Biochemist: The target is a NIL domain-containing protein from Cyanophyceae.

Target sequence: MPNVTQTETKIEIEFPCLPLAVYREIAAHLCQVKGVHVELVTQTSPEFDYHQSQIKSLYISWQPDSDSQRIQQILGYYQNRYHNS

Starting minibinder: SLLSKDEVEKALYNAGNKIDKMLYATKDEALKKRLEIALLGIYGFLPEYKMSDEGMTEEEIVDEIMKRIAKKVDDEKFIEEVKKLAKKALNQ

Modelled complex:
């Protein structure tokens, strides 16, 4: 029986003006779902608009068998609370 | 002294910010790894706390956070220092 290669889903989400602490919370929350990986994408600009935030975005990936409904519920909670662009 | 859920949330974010400052300041890779685990203890606890209807005392909150950290860190002095920091952040 041939193995079917399934591809992971990858997205990048930016929340405007969000503190580092909240990015870390979102990442920790998402990583509780089996198969989810989150990377905090750092700012590369030589000038920063805010002193604490070094984070541009979340880079999120998950496996085809991950609980995608739960991932969307978690993201919806933060998008609702912080109004991502 | 009793803190509201919002006050607990703010206090824990402040504790995490202090740990982040230490993380960015250190050149010690072993300490850096332990500080990252402490951050995960705090930020992994926060969503569960915020979504729960259960009330928790400050002592219960600290104990739950330290339980998460102690699973992955075997440095008793470090664990005690993080516990003090968390207690101080929630200190009334």
């Amino acid at each position: 029986m041939p193995n079917v290669t399934q591809t992971e889903t990858k997205i990048e989400i930016e929340f405007p003006c969000l503190p580092l602490a909240v990015y870390r919370e979102i990442a920790a929350h998402l990583c509780q779902v089996k198969g989810v990986h989150v990377e905090l994408v750092t700012q590369t600009s030589p000038e920063f608009d805010y002193h604490q935030s070094q984070i541009k975005s979340l880079y999120i990936s998950w496996q085809p068998d991950s609980d995608s409904q739960r991932i969307q519920q978690i993201l919806g909670y933060y998008q609702n609370r912080y109004h991502n662009s | 002294s009793l803190l509201s859920k919002d006050e607990v949330e703010k206090a824990l974010y402040n504790a995490g910010n202090k740990i982040d400052k230490m993380l960015y300041a250190t050149k010690d890779e072993a300490l850096k790894k332990r500080l990252e685990i402490a951050l995960l203890g705090i930020y992994g606890f926060l969503p569960e706390y915020k979504m729960s209807d259960e009330g928790m005392t400050e002592e219960e909150i600290v104990d739950e956070i330290m339980k998460r950290i102690a699973k992955k860190v075997d440095d008793e002095k470090f664990i005690e220092e993080v516990k003090k920091l968390a207690k101080k952040a929630l200190n009334q």

Structural biologist: Every structure and binding effect we discuss is computed rather than measured.

Biochemist: What does D20L, in the binder's first helix, do?

Structural biologist: Predicted binding is much weaker. Binder Asp20 lies against target Arg24 and forms a salt bridge with it. Leucine is similar in size but cannot pair with that positive charge, which may be why the variant has no reliable pose.

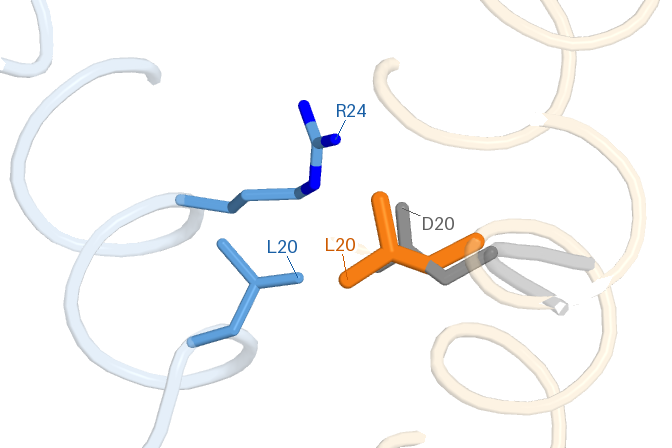
D20L overlaid on the earlier pose, with the old side chain gray, the new one orange, and target Leu20 and Arg24 blue. Here and below, any dashes link polar atoms that lie close in one sampled model; a bond that most other predictions lack is treated as absent in the text.

Biochemist: And P47L, in the second helix?

Structural biologist: It makes predicted binding much weaker. Binder Pro47 rests on target Glu25 and His29, whereas the leucine variant cannot be placed with confidence. The larger side chain may lack room.

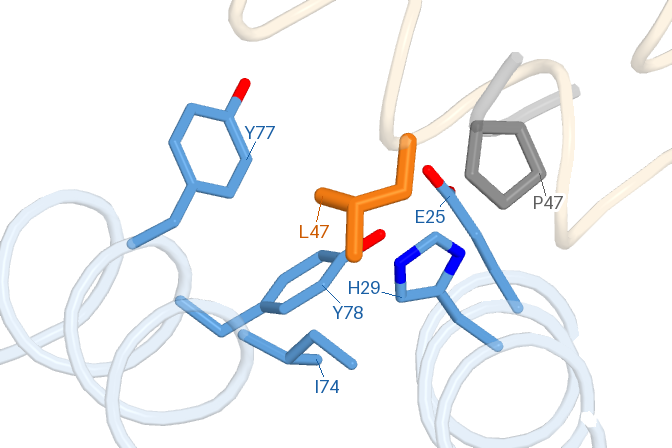
P47L with target Glu25, His29, Ile74, Tyr77 and Tyr78.

Biochemist: How does Y43R fare, in the same helix?

Structural biologist: Predicted binding is far weaker. Binder Tyr43 spreads across target Ala21, Arg24 and Glu25. With arginine, no convincing complex emerges, perhaps because a flexible, charged chain replaces a broad packing surface.

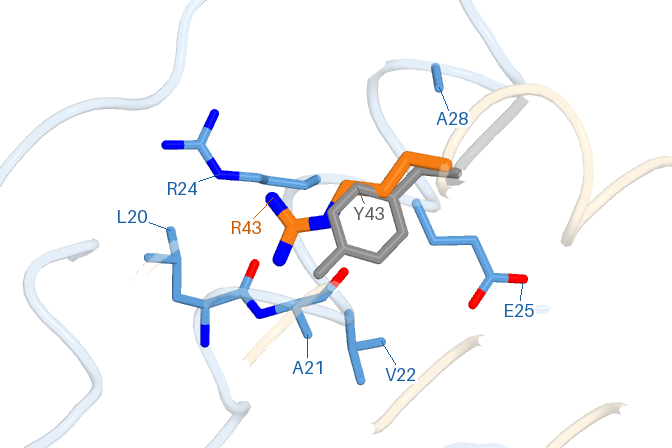
Y43R overlaid on the earlier pose, near target Ala21, Arg24 and Glu25.

Biochemist: What about L39W, one turn earlier?

Structural biologist: That gives weaker predicted binding. Binder Leu39 sits against target Arg24, whose side chain has a nonpolar stretch suited to leucine. Tryptophan may be too bulky, though its placement is uncertain.

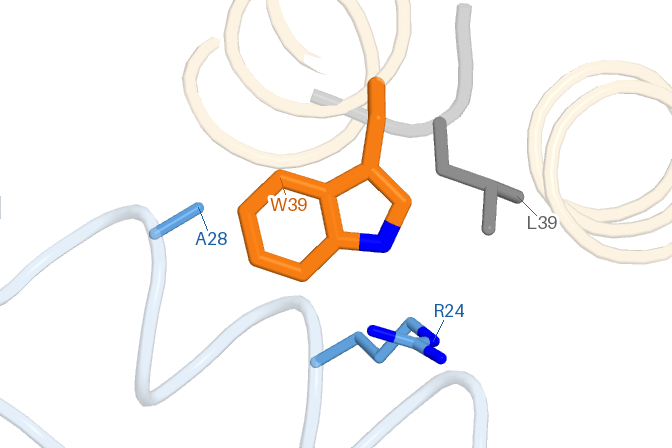
L39W with target Arg24 and Ala28.

Biochemist: Back in the first helix, what happens with D20R?

Structural biologist: Predicted binding becomes much weaker, with no dependable pose. Arginine would put a like charge beside target Arg24, where aspartate forms a salt bridge. Together with the leucine variant, this suggests the negative charge matters.

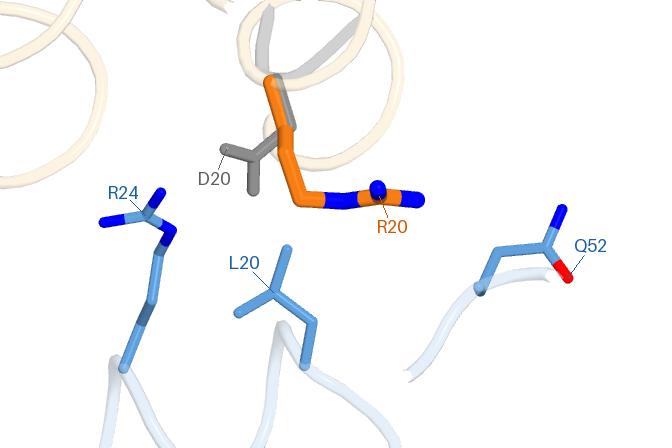
D20R overlaid on the earlier pose, near target Leu20, Arg24 and Gln52.

Biochemist: What comes of E48N, in the second helix?

Structural biologist: Predicted binding is much stronger, and this variant replaces the starting design as the incumbent. Both glutamate and asparagine only graze target Gln32, so their own contacts do not explain the gain, though removing a negative charge may help. Elsewhere, binder Leu46 now meets target Glu25 and binder Tyr13 reaches target Val22, while binder Glu9 comes near the like charge of target Glu25.

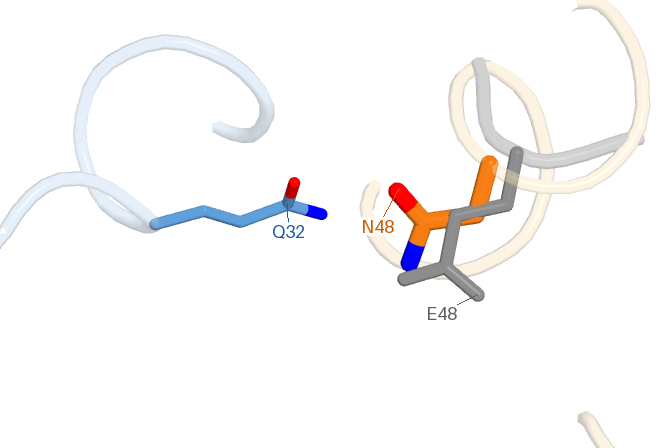
E48N with target Gln32.

Biochemist: With Asn48 in the binder, what does P47G do?

Structural biologist: It gives stronger predicted binding, so the incumbent now carries E48N and P47G. Where proline presses on target Glu25 and His29, glycine only brushes those residues and Tyr78. However, binder Asn48 gains hydrogen bonds to target His29 and Gln32, and binder Lys50 settles against target Glu25.

Binder Glu9 is no longer close to that glutamate, and binder Tyr13 and Asp20 lose their packing with target Val22 and Leu20, respectively. Glycine usually costs a helix some stability, but removing the proline ring may let its neighbours fit better.

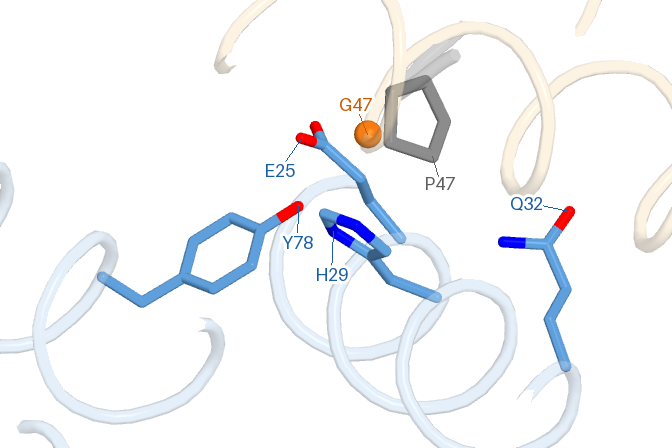
P47G with target Glu25, His29, Gln32 and Tyr78.

Biochemist: And E80K, in the fourth helix?

Structural biologist: Predicted binding is essentially unchanged, and the incumbent stays. Neither side chain keeps a steady contact with the target, which probably explains why reversing the charge matters so little. Binder Met51 picks up a contact with target Gln73, without evident benefit.

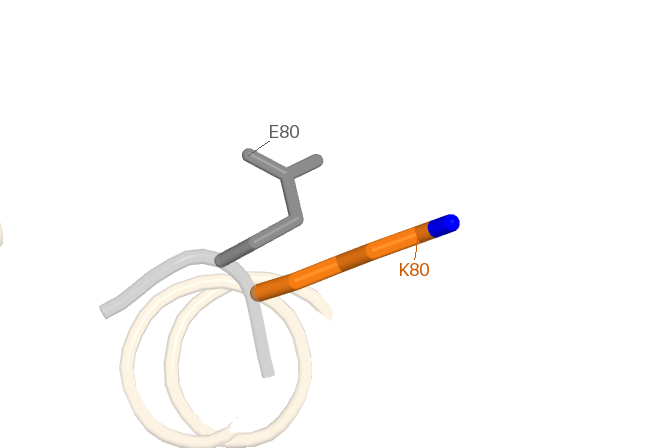
E80K, with no target residue near enough to draw.

Biochemist: How does L46N turn out, in the second helix?

Structural biologist: It leaves predicted binding far weaker. Binder Leu46 leans on target Glu25 in the incumbent, and the variant has no trustworthy pose. A polar amide may be a poor replacement for that nonpolar packing surface.

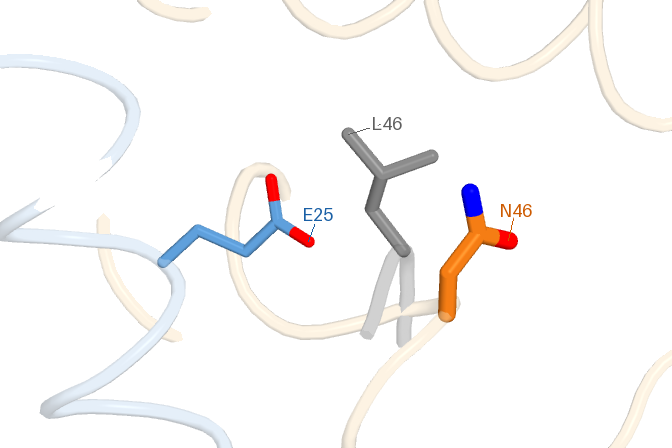
L46N overlaid on the earlier pose, near target Glu25.

Biochemist: What about L46R at the same position?

Structural biologist: Again, predicted binding is much weaker. Arginine could in principle pair with target Glu25, but no reliable complex supports that. Both variants suggest that this position depends on leucine's shape or nonpolar character.

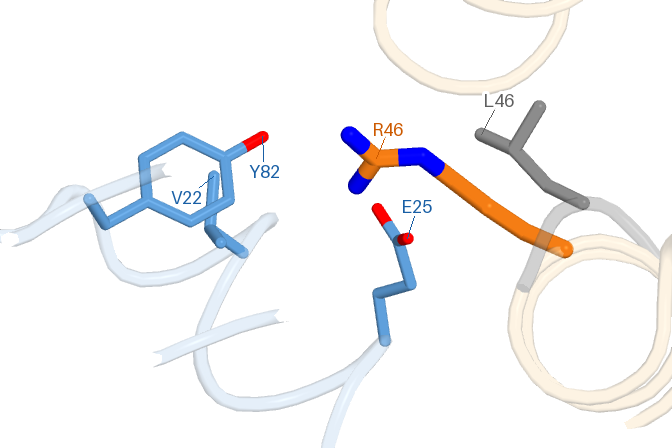
L46R overlaid on the earlier pose, near target Val22, Glu25 and Tyr82.

Biochemist: What does Y13K do in the first helix?

Structural biologist: Predicted binding is weaker. Binder Tyr13 rests on target Ala21 and hydrogen-bonds to target Glu25. Lysine keeps the first contact and turns the second into a salt bridge, which apparently does not make up for losing the ring. Binder Glu9 also ends up near target Glu25, a possible repulsion.

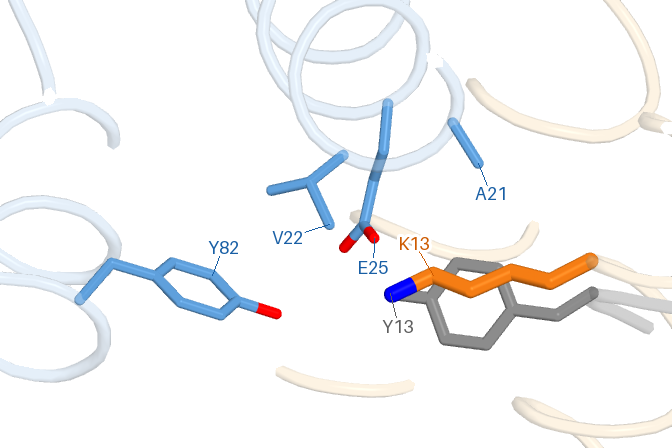
Y13K with target Ala21, Val22, Glu25 and Tyr82.

Biochemist: And Y13H?

Structural biologist: Predicted binding stays about the same, so the incumbent keeps tyrosine. Histidine preserves both the packing against target Ala21 and the hydrogen bond to target Glu25. Binder Glu9 gains a hydrogen bond to target Tyr82 and again approaches target Glu25, so that approach alone is unlikely to explain the lysine result. An aromatic ring with a polar group seems to suit this position.

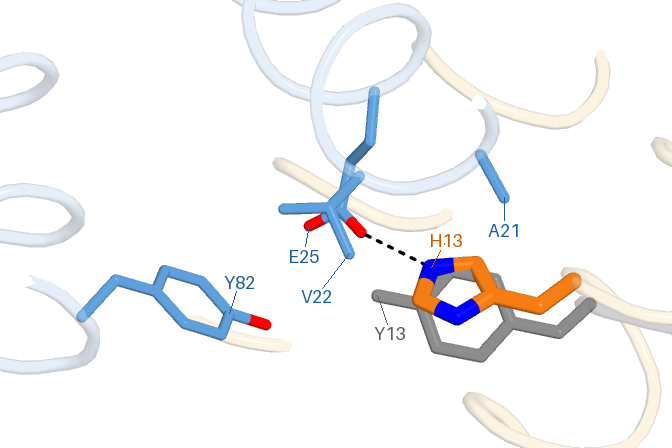
Y13H with target Ala21, Val22, Glu25 and Tyr82.

Biochemist: What is the effect of K50R, in the second helix?

Structural biologist: Much weaker predicted binding, despite the conserved charge. Like binder Lys50, arginine lies against target Glu25 and Tyr77, forms a salt bridge with that glutamate and sits near target Arg81. But it lacks lysine's hydrogen bond to target Tyr82. The salt bridge from binder Glu9 to target Arg81 also disappears, as does the hydrogen bond from binder Tyr13 to target Glu25. The larger charged group probably disturbs this polar network.

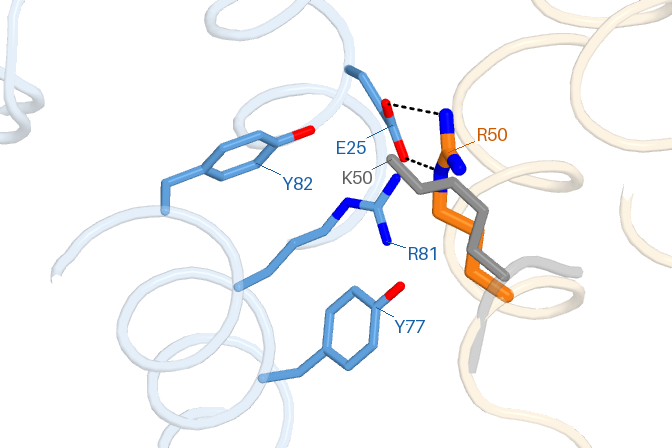
K50R with target Glu25, Tyr77, Arg81 and Tyr82.

Biochemist: How does G47H compare with the incumbent?

Structural biologist: Its predicted binding is far weaker. Binder Gly47 just skims target Glu25, His29 and Tyr78, and with histidine the binder has no well-defined placement. This fits the leucine and proline results, pointing to a tight space that favors the smallest residue.

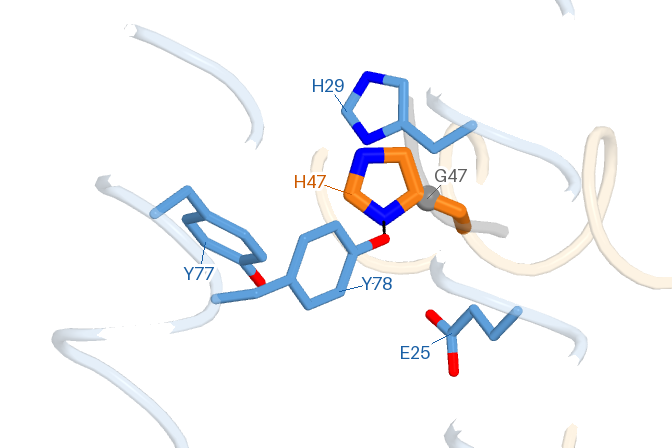
G47H with target Glu25, His29, Tyr77 and Tyr78.

Biochemist: What happens with Y43I?

Structural biologist: Predicted binding comes out much weaker. Isoleucine keeps tyrosine's contacts with target Arg24 and Glu25 but trades target Ala21 for Ala28, and binder Asp20 stops packing against that arginine. New contacts from binder Asn48 to target Arg70 and binder Met51 to target Gln73 do not compensate. As with Y43R, the likely cost is losing the broad, flat ring.

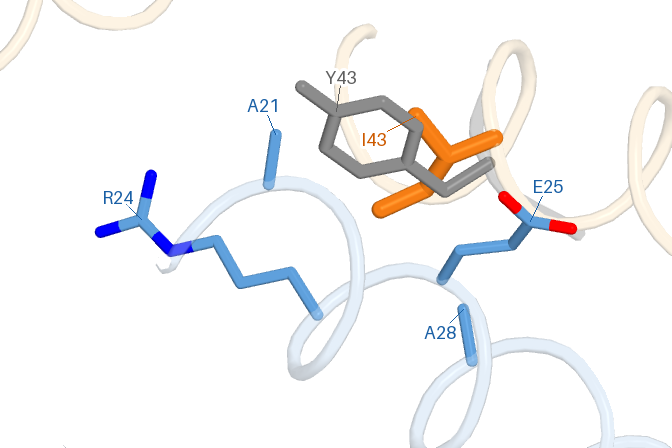
Y43I with target Ala21, Arg24, Glu25 and Ala28.

Biochemist: And M51F, farther along that helix?

Structural biologist: That makes predicted binding much weaker. Binder Met51 nestles among target His29, Ile74 and Tyr77, while the variant cannot be positioned reliably. Methionine can bend to fit an uneven surface, which a rigid phenyl ring may be unable to do.

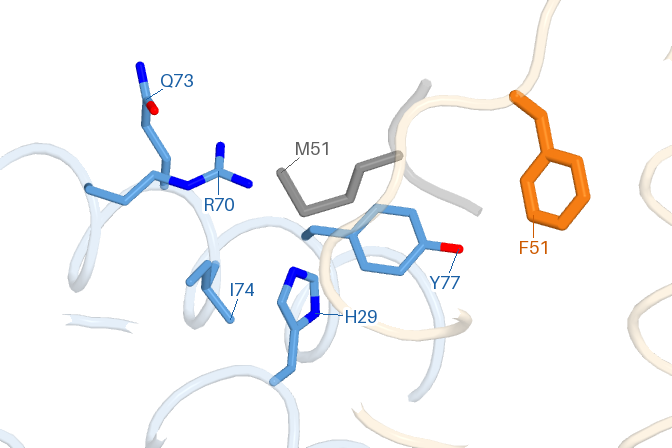
M51F overlaid on the earlier pose, near target His29, Ile74 and Tyr77.

Biochemist: What does E9Q do, in the first helix?

Structural biologist: Predicted binding is much weaker, and the pose becomes uncertain. Binder Glu9 forms a salt bridge with target Arg81. Glutamine keeps nearly the same shape without the charge, which suggests that the charge is what counts.

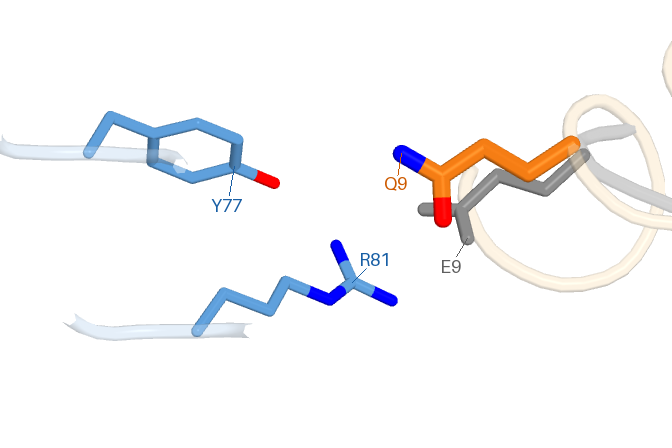
E9Q overlaid on the earlier pose, near target Tyr77 and Arg81.

Biochemist: How about N48Q?

Structural biologist: There is no appreciable change in predicted binding, and the incumbent keeps asparagine. Binder Asn48 hydrogen-bonds to target His29 and Gln32, whereas glutamine makes only glancing contact with them. Those bonds therefore look dispensable, and the benefit of E48N may lie more in replacing an acid with a neutral amide.

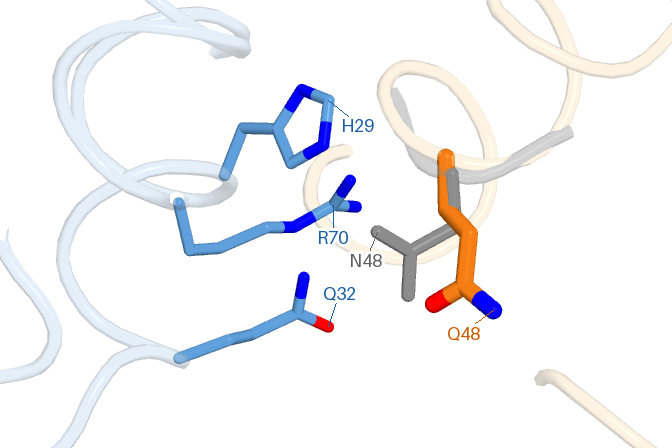
N48Q with target His29, Gln32 and Arg70.

Biochemist: And E9L?

Structural biologist: Predicted binding is far weaker, with no credible pose. Leucine, like glutamine, cannot reproduce the salt bridge from binder Glu9 to target Arg81, which again points to a need for negative charge.

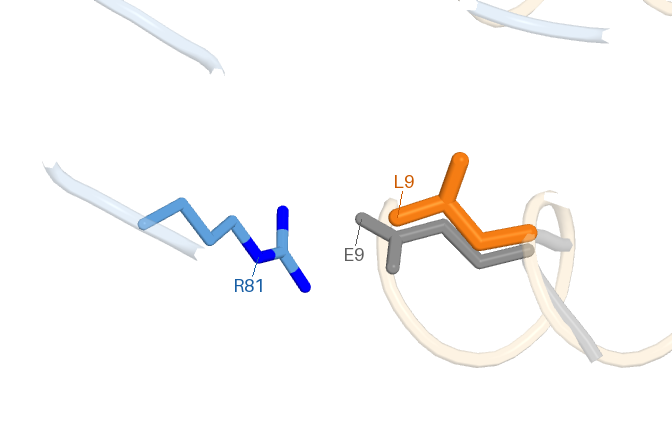
E9L overlaid on the earlier pose, near target Arg81.

Biochemist: Which design is best overall?

Structural biologist: The incumbent carrying E48N and P47G. Its predicted binding is much stronger than the starting design's, and its interface is modelled with confidence.

Final sequence: SLLSKDEVEKALYNAGNKIDKMLYATKDEALKKRLEIALLGIYGFLGNYKMSDEGMTEEEIVDEIMKRIAKKVDDEKFIEEVKKLAKKALNQ

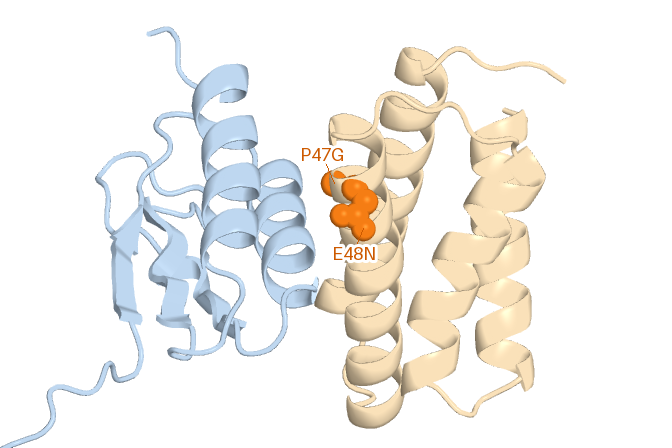
The final complex, with the target pale blue, the binder pale orange, and the E48N and P47G substitutions as orange spheres.

Biochemist: So what does this target want from a binder?

Structural biologist: The predictions favor acidic residues at binder positions 9 and 20, facing target Arg81 and Arg24, and lysine at 50, linking target Glu25 and Tyr82. For packing, they favor tyrosine at binder position 43, tyrosine or histidine at 13, leucines at 39 and 46, and a flexible methionine at 51 against target His29, Ile74 and Tyr77. Near target His29 and Gln32, they prefer glycine at binder position 47 and a neutral amide at 48.

In the binder, they argue against bulk at 47, glutamate at 48, large rings at 39 or 51, polar residues at 46, and losing the acids at 9 and 20 or the rings at 13 and 43. Even a conservative substitution such as K50R can make predicted binding much weaker, so shape appears to matter alongside charge.